Side-chain replacements in a minibinder for a Sphingobacteriaceae response regulatory domain

Target sequence: MQKISILAVGTNEKIMATILRLINQNPQWQGDIALSSETARALLLSANYNLILLGSGSDESKIRLILKDLGQNIPVVLHYGGGSGLLLCEINEALKPSSI

Starting binder sequence: SKEKLKLLRKIAKDFPKMFEDFYVMTTVRNGDEDLTKEEVLEKYGDYLLIDFKGYKKYEKENN

Backbone model:
Amino acid sequence: MQKISILAVGTNEKIMATILRLINQNPQWQGDIALSSETARALLLSANYNLILLGSGSDESKIRLILKDLGQNIPVVLHYGGGSGLLLCEINEALKPSSI
Amino acid sequence: SKEKLKLLRKIAKDFPKMFEDFYVMTTVRNGDEDLTKEEVLEKYGDYLLIDFKGYKKYEKENN
């Protein structure tokens, strides 16, 4: 069974490390982190993602422009507050088929 | 309030890993790393309640 690939983008290393650990604890999920929009662009070119998670310090408009430039229609979740419970719930909701 | 704080302490005690992640993410995000756990409950308690609700929903759906 192929894992759901999640790209998390943010600038705070400690927060992003926590987010990565939480994503990877779910056996159905696999995460990567990008600490800049430039790194996010490189990862989007080299891998396929099912979800993009934007955290503290991320540039939402730049990430959405990158997605448009690459022709990628990937759901974007914003996580600017709360902790692990809100994060995990937001990811789950965004991955549900009825979320459209 | 006194009853809300009592509930928040119970959540932190009963769900220590969830609370630790909340503490780290909240204090680092807001530049409040010097706050004690009690001070975090007082200042950020409404966010902890939202986080706990999300945690319970996630846990139920993945168990």

The target was a response regulatory domain-containing protein from Sphingobacteriaceae, and the binder had 63 residues. The site centered on a target loop, Y80 through G83, and the helix beginning with S84, G85 and L86. On one side lay target I15, T18, I19 and R21, and on the other W29, L88, N92, E93 and K96. The binder met this surface with its second and third helices.

Nothing here was measured, as both the structures and the effects on binding came from computation. Each step was compared with the parent sequence, meaning the best design up to that point.

The first step was K to R at position 57, in the binder's third helix. Our calculations indicated that it was neutral toward complex formation. Like lysine, arginine formed a salt bridge with target E93 and sat near the like charge of target K96. It added packing on target C89, to no evident benefit, and lysine stayed.

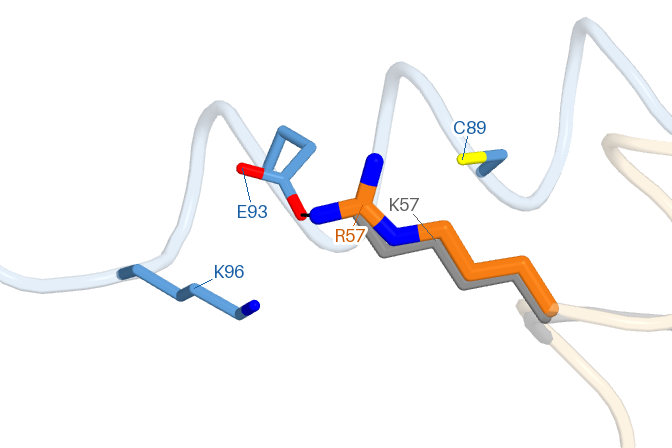
K to R at position 57 beside target C89, E93 and K96, with the old side chain gray, the new one orange and target residues blue. Each close-up shows one of several predicted models, with close polar atoms joined by dashes; the text follows the consensus of the predictions, so the two can differ.

With D to T at position 51, also in the third helix, the variant was expected to bind far more weakly than the parent sequence. Aspartate had hydrogen bonded to the backbone of target G83, G85 and L86, while the threonine variant could not be placed reliably at all. A carboxylate suits the exposed backbone NH groups at the start of a helix, and a lone hydroxyl was probably a poor substitute.

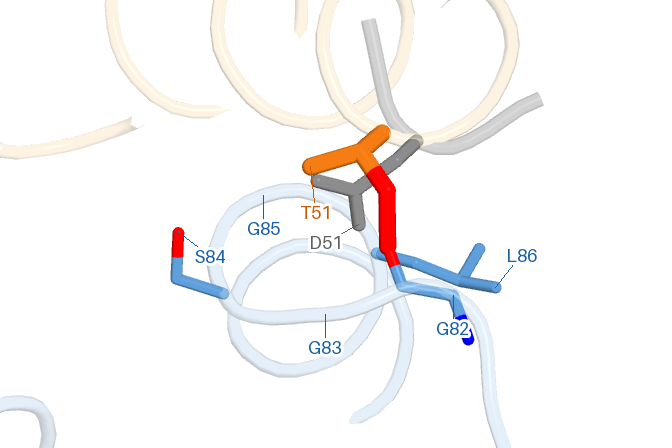
D to T at position 51, with target G82 through L86.

Next came F to Q at position 22, in the second helix, and E to D at loop position 33. Predicted binding came out weaker. F22 had rested on target G82, whereas glutamine only grazed target S84, and position 33 lost its faint touch on target K14. Despite new contacts elsewhere, binder R29 lost hydrogen bonds to target S56 and Y80. Removing a flat ring from a glycine surface was a plausible cause, though neither replacement was tested alone.

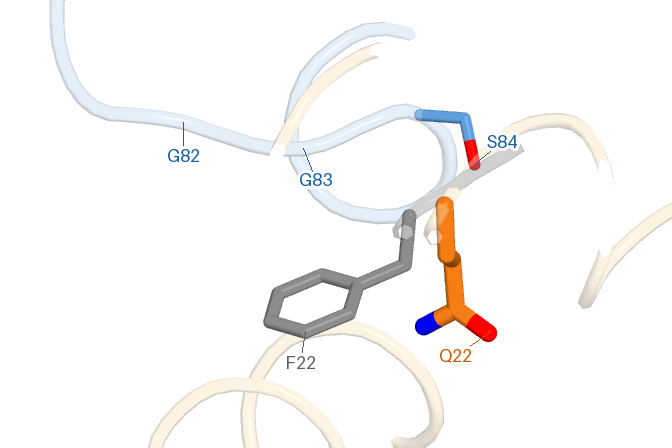
F to Q at position 22, with target G82, G83 and S84.

With D to E at position 51, the modelled binder gripped the target worse. Glutamate kept the charge and the backbone hydrogen bonds to target G83, G85 and L86, but binder F22 came off target G82. The extra methylene may have nudged the binder away from the loop.

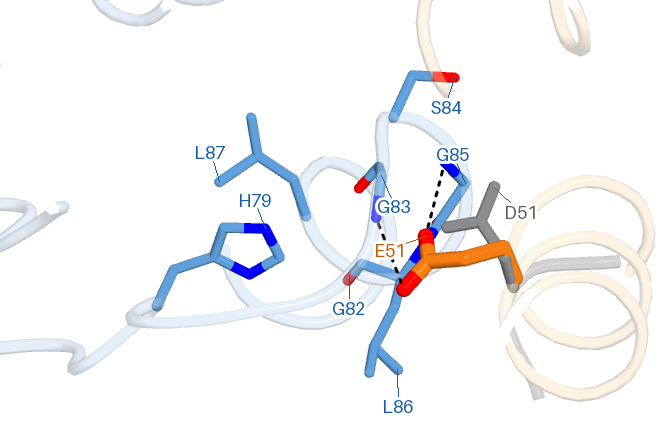
D to E at position 51, with target H79 and G82 through L87.

The binder carrying Y to W at position 55, in the third helix, showed a gain in predicted affinity. Tyrosine had only brushed target G85. Tryptophan packed against target S84, G85 and L88 and hydrogen bonded to S84, while binder D51 picked up the S84 backbone and binder D21 stopped packing on that residue. The larger ring probably covered the exposed helix surface more fully. This became the parent sequence.

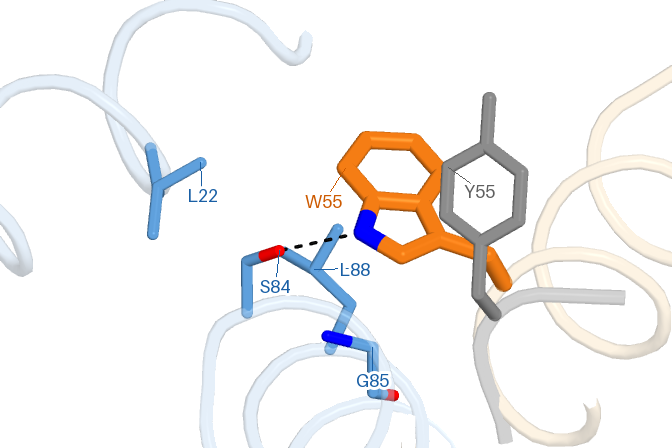
Y to W at position 55, with target L22, S84, G85 and L88.

After G to I at position 54 and W to K at position 55, computed engagement of the target waned sharply. Isoleucine packed on target G85 and L86, where glycine had made little contact. Lysine still hydrogen bonded to target S84 but no longer reached L88, and binder I50 left target L86. Crowding by the branched isoleucine, loss of the ring, or both could have been responsible. W55 stayed.

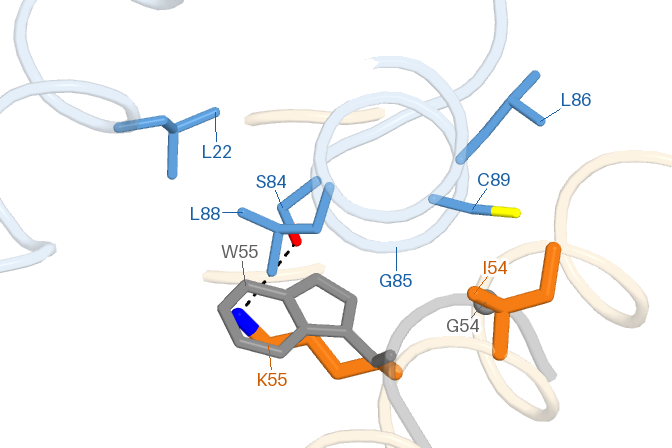
G to I at position 54 and W to K at position 55, with target L22, S84, G85, L86, L88 and C89.

For Y to F at position 58, in the third helix, the calculations indicated no real effect on complex formation. Phenylalanine gave up the hydrogen bond to target N26 but still packed on target W29, L88 and N92. The ring therefore seemed to matter more than the hydroxyl. The parent sequence kept tyrosine.

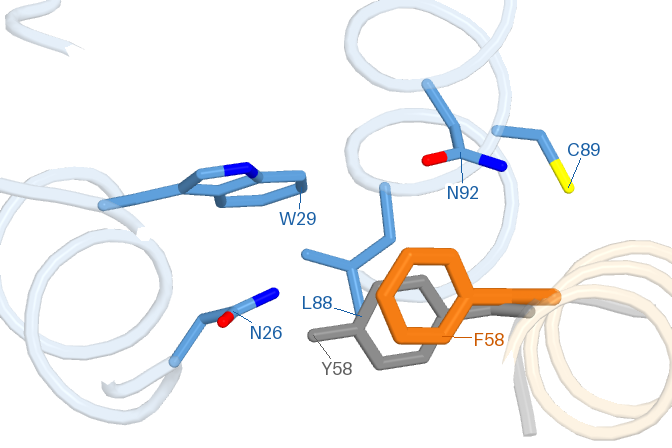
Y to F at position 58, with target N26, W29, L88, C89 and N92.

D to E at position 51 was then tried alongside W55, and this variant was expected to bind much more weakly than the parent sequence. Glutamate held the backbone hydrogen bonds to target G83 through L86 and added another to S84. However, binder F22 lost target G82, and binder M25 and R29 both lost target H79. The longer side chain apparently satisfied its own partners at the expense of the second helix.

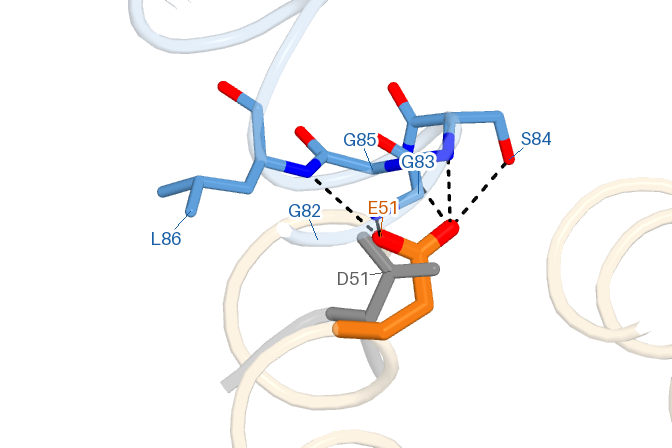
D to E at position 51, with target G82 through L86.

With E to D at position 33 and K to F at position 57, binding came out weaker in the prediction. Neither acid at 33 made lasting contact. Phenylalanine packed on target C89, as lysine did in this parent sequence, but could not form the salt bridge with target E93, and binder R29 lost its hydrogen bond to target H79. The missing charge was the likelier cause, although D33 could not be excluded.

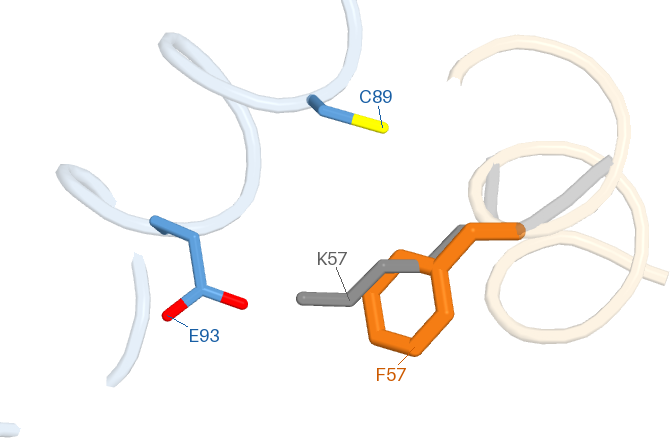
K to F at position 57, with target C89 and E93.

With R to E at position 29, in the second helix, the binder was predicted to grip less well. Arginine had lain along target Y80 and G81, hydrogen bonding to H79 and to the backbone of Y80 and G82. Glutamate instead touched target I15 and bonded to target S56, and binder F22 and M25 each lost a contact. Backbone carbonyls need hydrogen bond donors, which arginine offers and a carboxylate lacks.

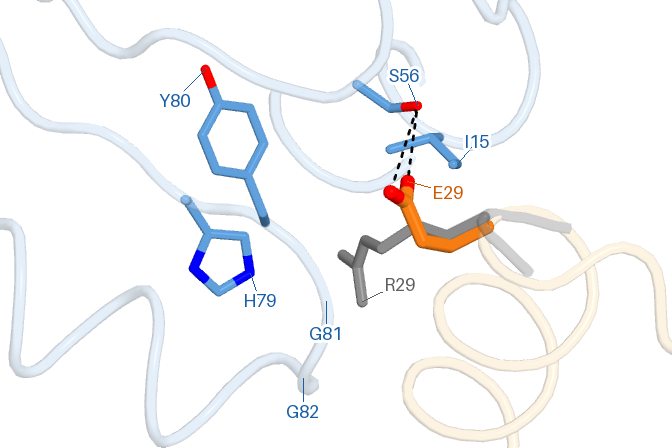
R to E at position 29, with target I15, S56 and H79 through G82.

The binder carrying K to Q at position 17, in the second helix, showed essentially no change in predicted affinity. Lysine had sat near the like charge of target R21, which glutamine only skimmed. Any repulsion was probably mild at this edge of the site, and the replacement was not kept.

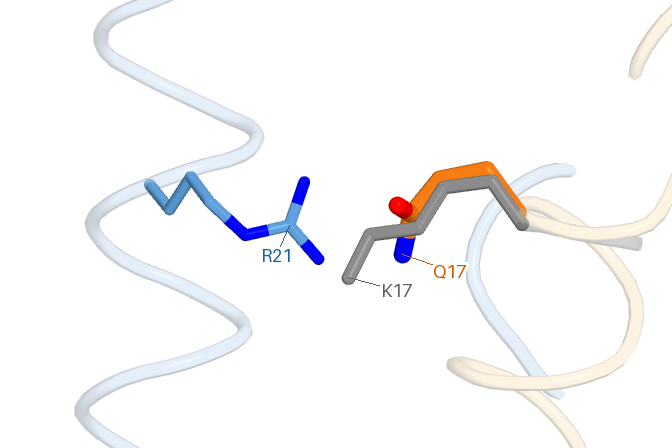
K to Q at position 17, with target R21.

The following step paired Y to R at position 58 with E to Q at position 61, both in the third helix. Modelled engagement fell steeply. Arginine kept only target L88 among the tyrosine's partners. Glutamine made no lasting contact, where glutamate had hydrogen bonded to target N92 and formed a salt bridge with K96. Binder K57 also lost target E93. This end of the helix seemed to loosen, but the blame could not be divided.

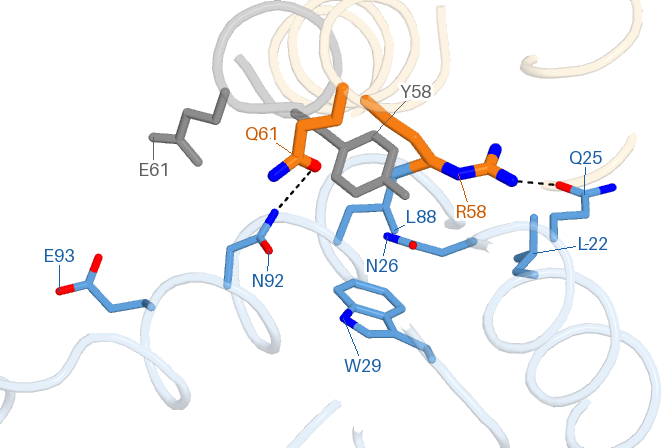
Y to R at position 58 and E to Q at position 61, with target L22, Q25, N26, W29, L88, N92 and E93.

For V to S at position 28, in the second helix, together with D to S at position 51, the calculations indicated that complex formation was strongly disfavored. S28 still packed on target I15 and added a backbone hydrogen bond with target N12. S51 bonded only to target G85, leaving the rest of the aspartate's backbone partners behind. That fitted the other results at 51, though losing the nonpolar valine may also have contributed.

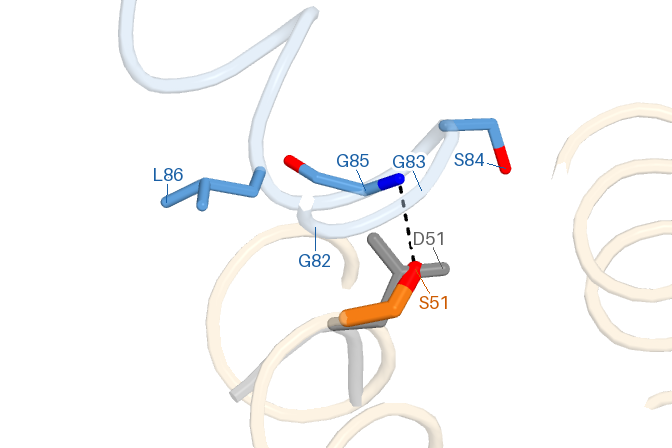
D to S at position 51, with target G82 through L86.

With G to A at position 54, the variant was expected to bind on par with the parent sequence. Glycine had scarcely met target G85 and C89, while the new methyl packed on both and on L86. Meanwhile binder D51 and W55 lost their hydrogen bonds to target S84, so gains and losses may have cancelled. Glycine stayed in the parent sequence.

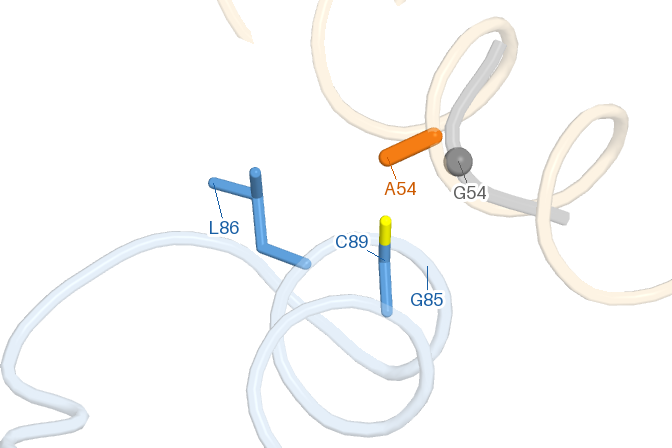
G to A at position 54, with target G85, L86 and C89.

With E to P at position 61, computed binding came out weaker. Proline retained neither the hydrogen bond to target N92 nor the salt bridge with target K96. It may also have distorted the helix, since farther back binder I50 lost target L86, and D51 and W55 lost hydrogen bonds to target S84.

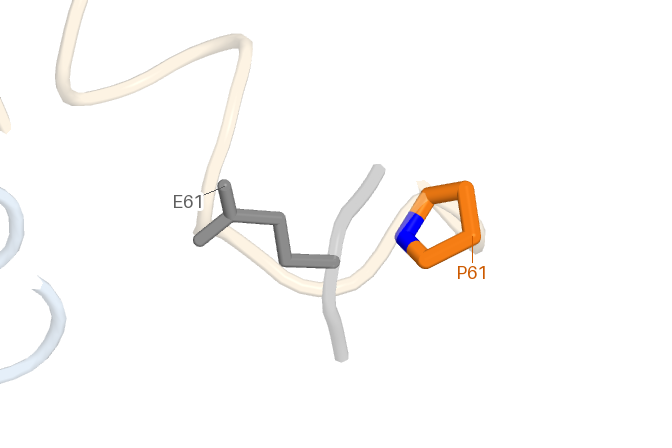
E to P at position 61, with the old binder laid onto the new pose and no target residue near enough to draw.

With R to S at position 29 and Y to V at position 58, the modelled binder gripped the target far worse. Serine kept only the bond to the target Y80 backbone, and valine touched only target L88. Binder M25 also lost target I19 and H79. Both new side chains were probably too short for their surfaces, but their separate costs remained unknown.

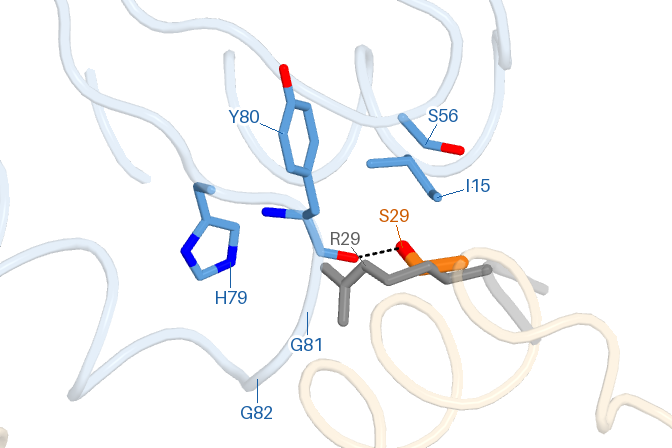
R to S at position 29, with target I15, S56 and H79 through G82.

The binder carrying K to N at position 2, in the first helix, and M to F at position 18, in the second, showed higher predicted affinity than the parent sequence. Position 2 had no lasting target contact either way. Methionine had grazed target S84, and phenylalanine grazed S84 and G85. Binder D51 gained packing on target G82, while D51 and W55 both let go of S84. These contacts did not explain the gain or assign it to either replacement. Both entered the parent sequence.

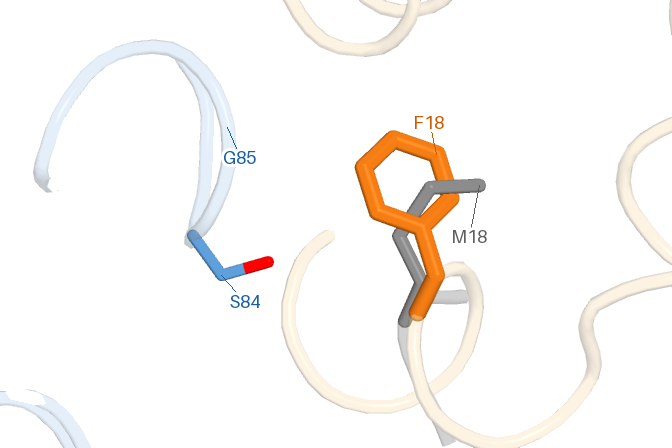
M to F at position 18, with target S84 and G85.

On replacing D with R at position 21, in the second helix, predicted engagement dropped drastically. Aspartate had packed on target T18 and formed a salt bridge with target R21. The arginine variant had no dependable bound arrangement, likely because an attracting pair of charges had become a repelling one.

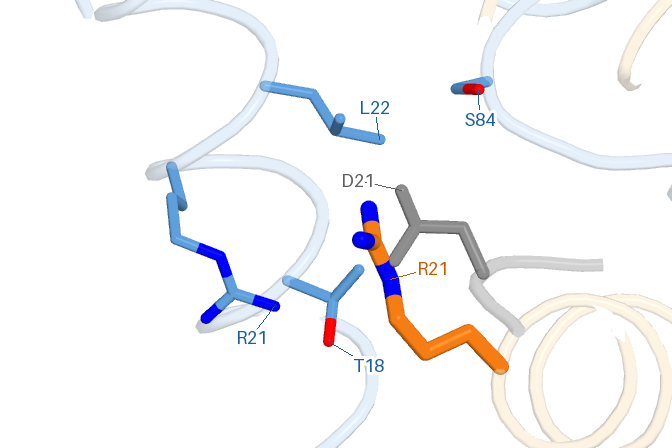
D to R at binder position 21, with target T18, R21, L22 and S84.

G to A at position 54 was then tried with N2 and F18 present, and the calculations indicated that it favored complex formation. Alanine again packed on target G85, L86 and C89, with no contacts lost elsewhere. This parent sequence already lacked the S84 bonds, which may explain why the same methyl now paid off. Alanine also tends to stabilize helices relative to glycine. It was kept.

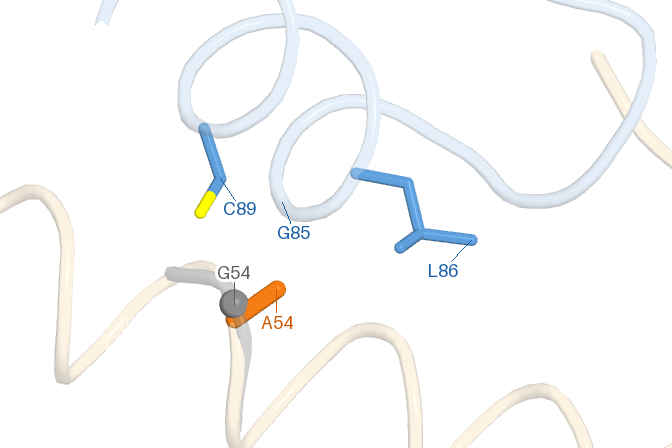
G to A at position 54, with target G85, L86 and C89.

That variant was the best design overall. It carried N2, F18, A54 and W55, had a confidently modelled interface, and was predicted to bind far better than the starting binder.

Final binder sequence: SNEKLKLLRKIAKDFPKFFEDFYVMTTVRNGDEDLTKEEVLEKYGDYLLIDFKAWKKYEKENN

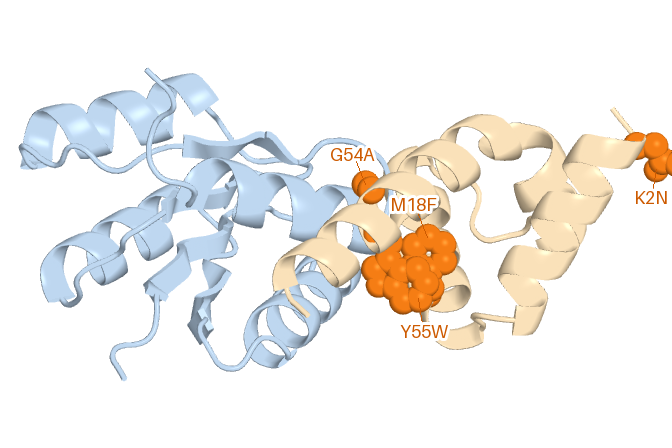
The whole final complex, with the target pale blue, the binder pale orange and side chains that differ from the start as orange spheres.

Overall, the predictions favored a close fit to the target's glycine-rich loop and the helix after it. Binder position 51 called for aspartate against the target backbone, position 29 for arginine along target H79 through G82, and position 21 for an acid facing target R21. Tryptophan suited position 55 over target G85, and alanine suited 54, at least alongside N2 and F18. Binder F22, M25, V28, Y47 and I50 supplied further packing, though none was tested alone.

At the far end, the predictions favored tyrosine or phenylalanine at 58 against target W29 and L88, lysine or arginine at 57 facing target E93, and glutamate at 61 facing target N92 and K96. They argued against lengthening or neutralizing D51, reversing the charge at 21 or 29, and putting proline at 61. Extra contacts alone were a poor guide, especially when they came at the expense of neighboring ones.